Scientist: The target is a ribosomal L7/L12-like protein from Streptomycetaceae, with this sequence: MISQGVKITTRCEACGGVLILDTGQSIERGRLWWGTEGACQSCPVAWCEQDFGDATPEAIRQALLAEHGPARLRLTAPEASAVPVLRALREVHGLSLAQARALADELKTTSLVGTFVEMELVAARLRHHSVGVTVETSSG

The starting binder is a nanobody, numbered sequentially rather than by an antibody scheme: QLQLVESGGGLVQAGGSMRLSCAASRNISKNGVGWHRQAPGKQRELVAKINREVPDYADSVKGRFTISRDNTKNTVYLQMNSLKVEDTAVYYCAAFSFHELRFYWGQGTQVTVSS

Modelled complex:
């Protein structure tokens, strides 16, 4: 399973103790998912929430980027045809044609950058369309 | 900013029924929303929650309580049937925001079940 998470420490509003939020992204059933599991260290308050969609809430994205750094998606063959690239981008993000073209141009010129899970989702769709890609992380 | 206001609490005899309401100050159709309760001298515990249209319940209330929402009224309900004395507590509505990574809580409404 492709996933990435980060733990955020905050204050429990029920008891004043330490609340741990375990928040992250995953790919499930070909979809971008995100979720948060919260548990207080001092009282039995706990919950789990998850959702899916085209774009992960920015607070979650920024927390993941701060903890793990960005991932970078590159074409292995920069001369690859733009049509299958555009098709893949239209499938993953639900983007307008203009947005998909802008991202396709960025990918062909340099790379796409995002969270690890976001880049692996795009990579899976590109590979499905026979487009060779790599996903690079700071861990090397 | 999200504000939550609970209503519908009061006194009820054991075996009775009661419906709690949680009115939100804005659209909550995309929020996970739930009910927690806190009895005197005890810690707050989850009773029921609903995310999108999928409910989940604590074992102690399964089959007796039903959570539902009306997105046209920005309101979440807790229907409580077959009430027991041990259900006596202050009931709090809570909603989670993925965008802010925080809970919003209401002020609570007292439910008292007498024998």

Where does it sit?

Colleague: Against the target's strands and neighbouring loop and helix residues, mainly through its CDR2 and CDR3 loops. Every structure and effect here is computed by making and comparing predictions, not measured.

Scientist: I only have budget for variants that improve binding. Does R52H qualify?

Colleague: It doesn't; predicted binding goes down. In CDR2, arginine forms a salt bridge with target D51 and both touches target F52 and hydrogen-bonds to its backbone. Histidine keeps only packing and a hydrogen bond with D51, suggesting that charge or reach matters.

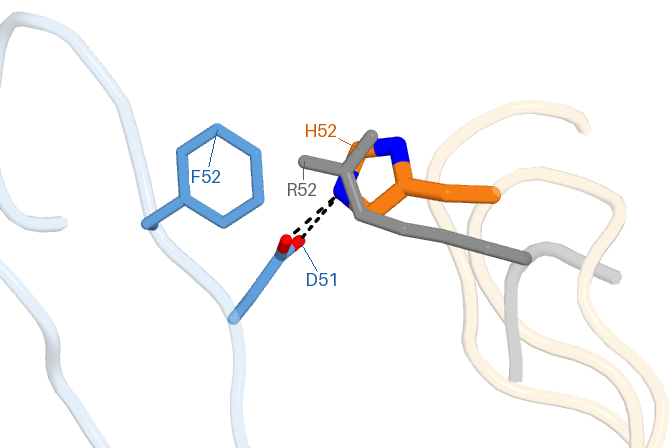
R52H beside target D51 and F52, with the old side chain gray, the new orange and target residues blue. The close-ups each come from a single predicted structure, whose polar contacts are dashed; a bond that most other predictions lack is treated as absent in the text.

Scientist: Would R52K make a stronger or weaker binder?

Colleague: Neither; the prediction is comparable, so arginine stays. Lysine loses target F52 but preserves the D51 salt bridge, apparently the more useful contact in this parent.

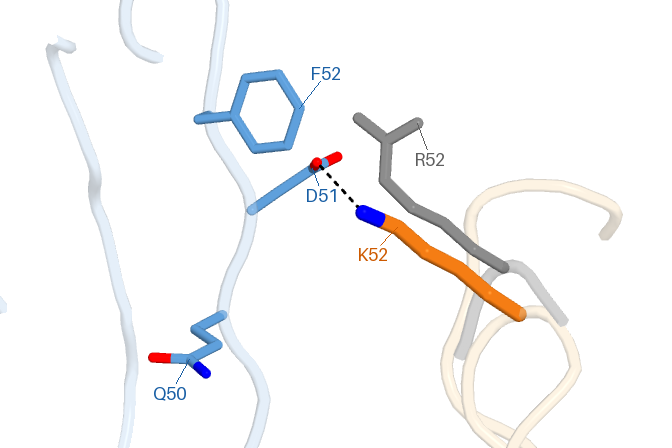
R52K beside target Q50, D51 and F52.

Scientist: Rate R52Y+L101W: helps, hurts, or neutral?

Colleague: Hurts badly in the prediction, and neither new residue can be placed reliably. Tyrosine removes the charge facing target D51, while tryptophan may crowd the spot where CDR3's L101 meets target A59 and I60. Their effects can't be separated.

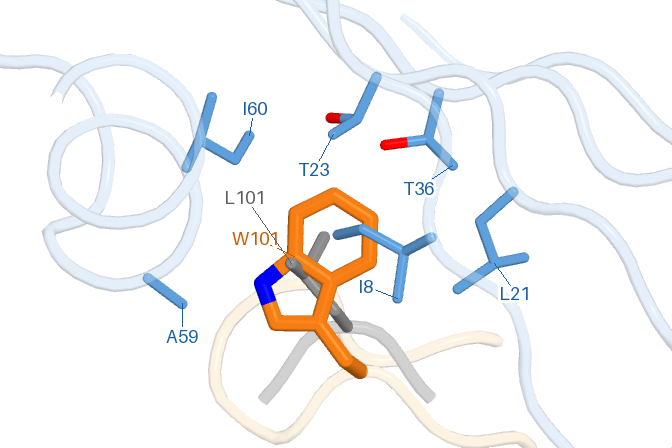
L101W, overlaid on the parent's pose, near target I8, L21, A59 and I60.

Scientist: Does F98K+H99L earn a place in my budget?

Colleague: No; expected binding drops sharply. In CDR3, F98 lies against target W34, G35, E49, Q50, D51 and P57, while H99 only grazes the target. The variant has no dependable pose. Replacing a well-packed ring with a charge could be responsible, but both positions change together.

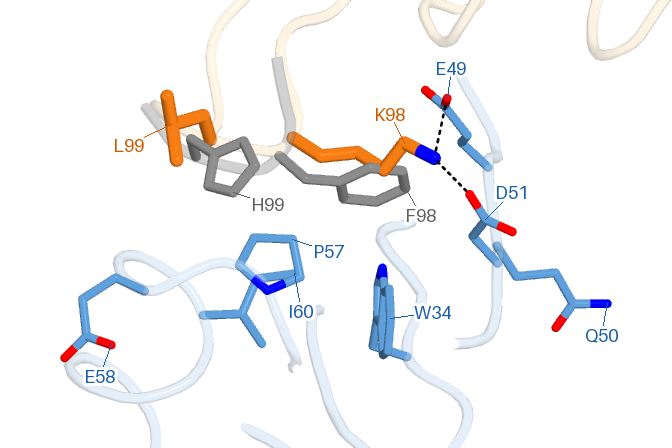
F98K+H99L near target W34, E49, P57 and I60.

Scientist: With F103L, is the binder stronger or weaker?

Colleague: Stronger, as modelled, and this becomes the parent. Both side chains at this CDR3 position rest against target W47, so the contacts don't explain the gain.

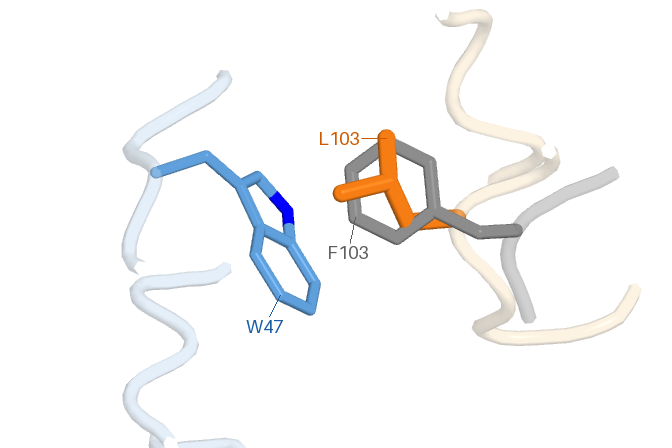
F103L beside target W47.

Scientist: How would you rate N51S+H99E?

Colleague: It helps predicted binding, and both changes carry forward. In CDR2, position 51 trades a hydrogen bond to the backbone of target Q50 for one to E49. H99 lies against target P57 in this parent, whereas glutamate only brushes P57 and A59. Either change could supply the benefit.

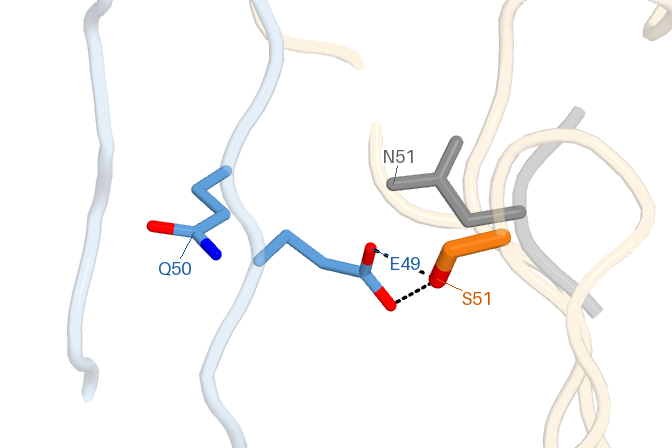
N51S beside target E49 and Q50.

Scientist: Does F96M qualify for my budget?

Colleague: It doesn't; computed binding is flat, so F96 stays. Methionine at this CDR3 position covers the same target residues, T36, W47 and E49, and binder H36 and K49 gain contact with W47. A flexible nonpolar chain seems able to replace the ring.

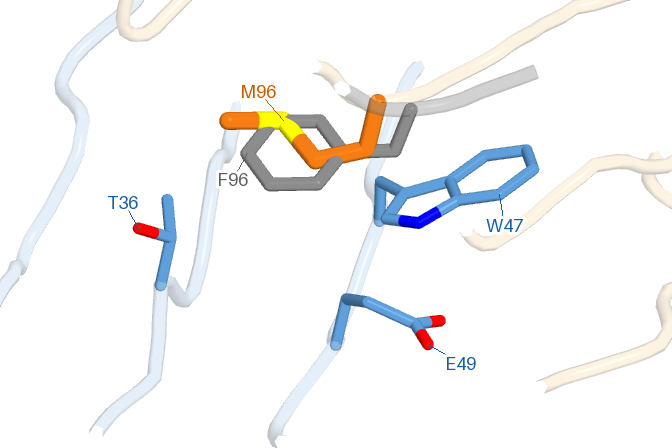
F96M beside target T36, W47 and E49.

Scientist: If F98L were made, would you call the result stronger or weaker?

Colleague: Stronger in the prediction, making it the new parent. Leucine keeps target G35, E49 and Q50, adds T36, and leaves W34, P57 and I60. Binder Q43 gains a hydrogen bond to the backbone of target S42. The smaller side chain may sit better against the strands, even though binder R52 loses its salt bridge and K49 its backbone bond to target C48.

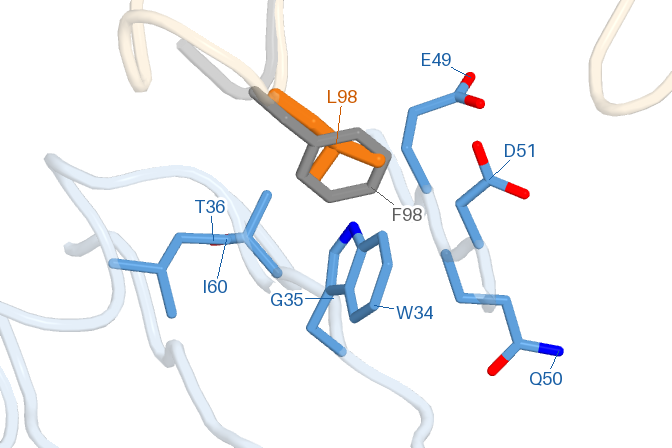
F98L among target W34, G35, T36, E49 and Q50.

Scientist: Does L98Y help, hurt, or do neither?

Colleague: It hurts modelled binding. Tyrosine returns to target W34, P57 and I60 and hydrogen-bonds to the Q50 backbone, but gives up G35 and T36. Binder R52 regains its salt bridge, which apparently doesn't compensate for losing leucine's fit.

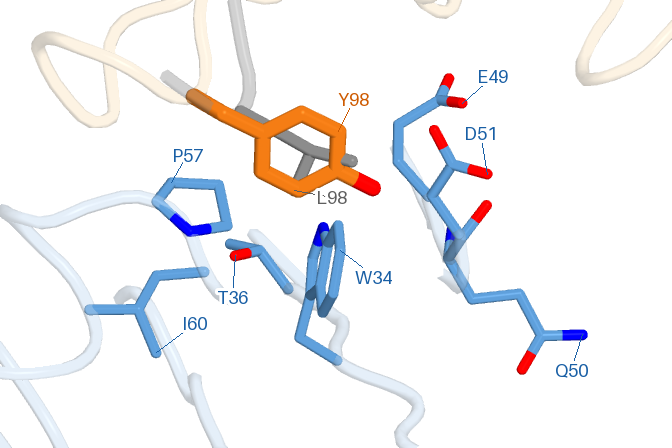
L98Y among target W34, Q50, P57 and I60.

Scientist: Is F96I worth my budget?

Colleague: No; predicted binding falls. Isoleucine retains target W47 and E49 but loses T36, and binder Q43 loses its bond to target S42. Branching close to the backbone may suit this spot poorly.

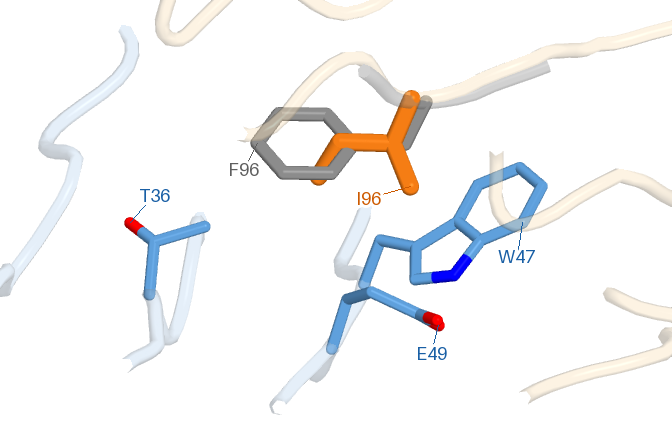
F96I beside target T36, W47 and E49.

Scientist: Stronger or weaker with L101I?

Colleague: Stronger, by the prediction, and it is kept. Isoleucine holds target A59 and I60 while exchanging T23 and T36 for I8 and L21, more hydrophobic partners that plausibly suit it better. Binder W105 also picks up target E13.

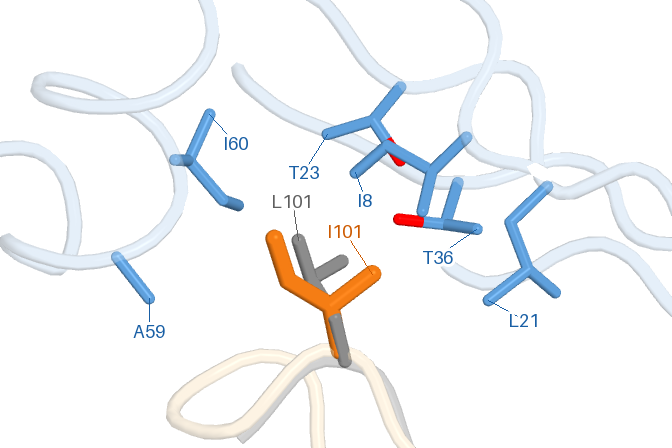
L101I among target I8, L21, T23, T36, A59 and I60.

Scientist: What is your rating for L98K?

Colleague: It hurts predicted binding severely. Leucine's contacts with target G35, E49 and Q50 give way to P57 alone. Despite the acidic residues nearby, this spot seems to prefer nonpolar packing to a positive charge.

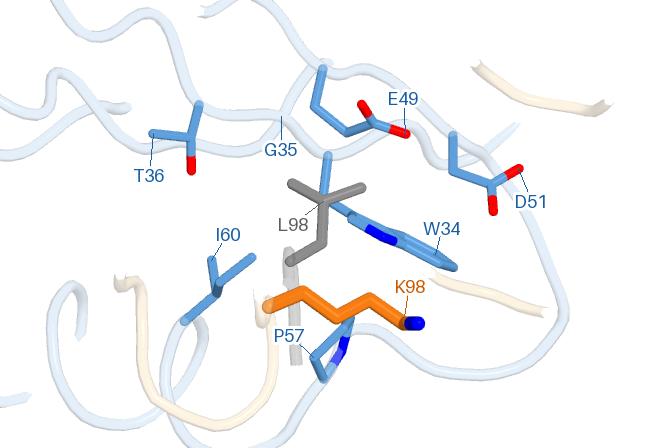
L98K among target G35, E49, D51 and P57.

Scientist: Does I101D make the budget?

Colleague: It doesn't; expected binding falls steeply. Isoleucine nestles among target I8, L21, A59 and I60, whereas aspartate has no reliable placement. Burying a charge in that hydrophobic patch is probably costly.

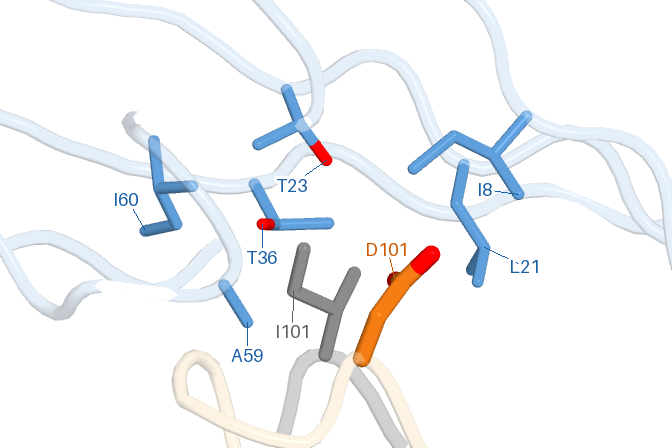
I101D, overlaid on the parent's pose, near target I8, L21, A59 and I60.

Scientist: Would L98T leave the binder stronger or weaker?

Colleague: Weaker, as computed. Threonine loses target G35, E49 and Q50 and only skims P57 and I60. It is probably too short and polar to fill leucine's place.

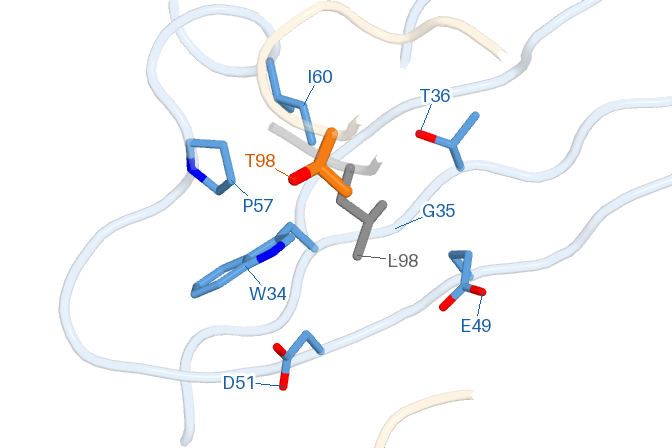
L98T among target G35, E49, P57 and I60.

Scientist: Rate F96Y+L103E: helps, hurts, or neutral?

Colleague: Neutral in the prediction, so neither is kept. Binder position 96 moves from target T36 and E49 to W47. Glutamate at 103 retains leucine's contact with W47, adds a hydrogen bond to it and reaches target L19. The changes may each be harmless, or may cancel.

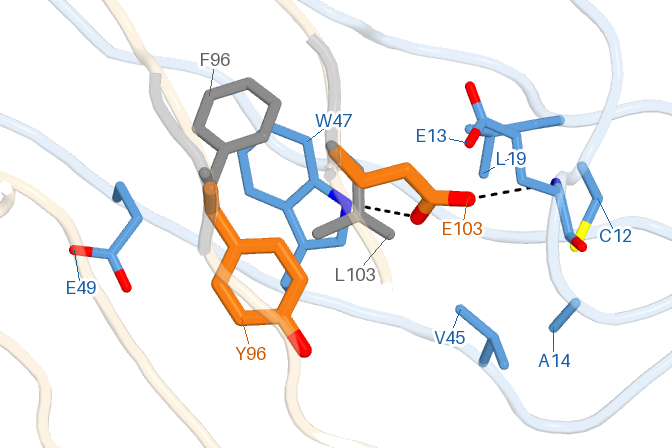
F96Y+L103E near target L19, W47 and E49.

Scientist: Would N31D qualify as an improvement?

Colleague: No; modelled binding is about level. Neither residue at this CDR1 position touches the target consistently, which probably explains it.

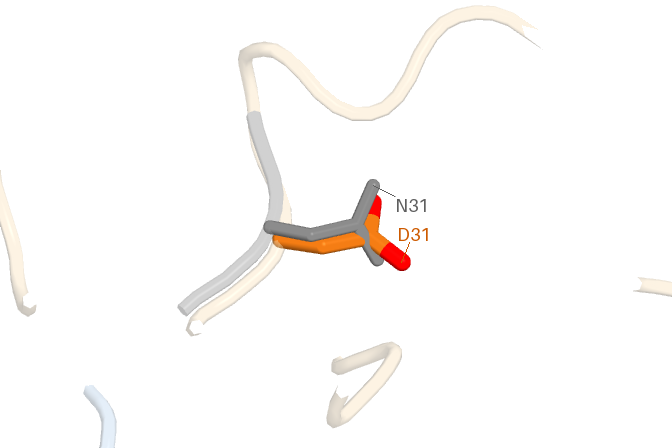
N31D, with no target residue close enough to draw.

Scientist: Which design comes out best?

Colleague: The one carrying N51S+F98L+H99E+L101I+F103L, predicted to bind far better than the start, with a confidently modelled interface: QLQLVESGGGLVQAGGSMRLSCAASRNISKNGVGWHRQAPGKQRELVAKISREVPDYADSVKGRFTISRDNTKNTVYLQMNSLKVEDTAVYYCAAFSLEEIRLYWGQGTQVTVSS

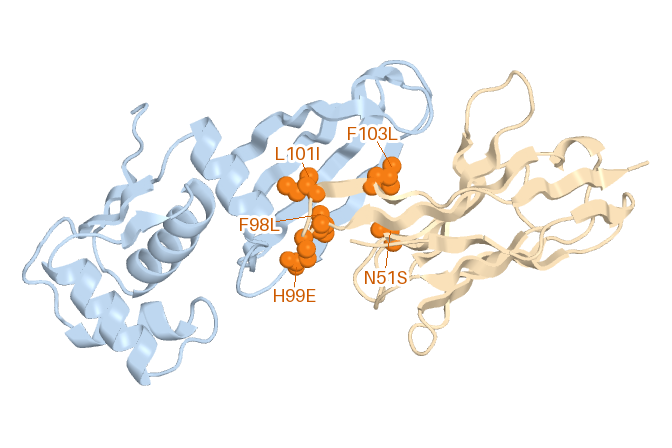
The final complex, with the target pale blue, the binder pale orange and changed side chains as orange spheres.

Scientist: So what does this target want from a binder?

Colleague: The predictions favor medium-sized nonpolar side chains in CDR3: leucine at 98 against target G35, E49 and Q50, isoleucine at 101 against target I8, L21, A59 and I60, and leucine at 103 on target W47. Binder position 96 suits phenylalanine, with methionine comparable where tried.

Around that core, binder S51 hydrogen-bonds to target E49 and binder E99 touches target P57, though those changes are supported only as a pair. Framework Q43, R44 and W105 meet the target's loops. Arginine or lysine at binder position 52 is preferred to histidine in the starting design, but the best design does without that salt bridge.

The predictions argue against lysine, threonine or aromatic rings at 98, aspartate at 101 and isoleucine at 96. Tryptophan at 101 is suspect, though never tried alone.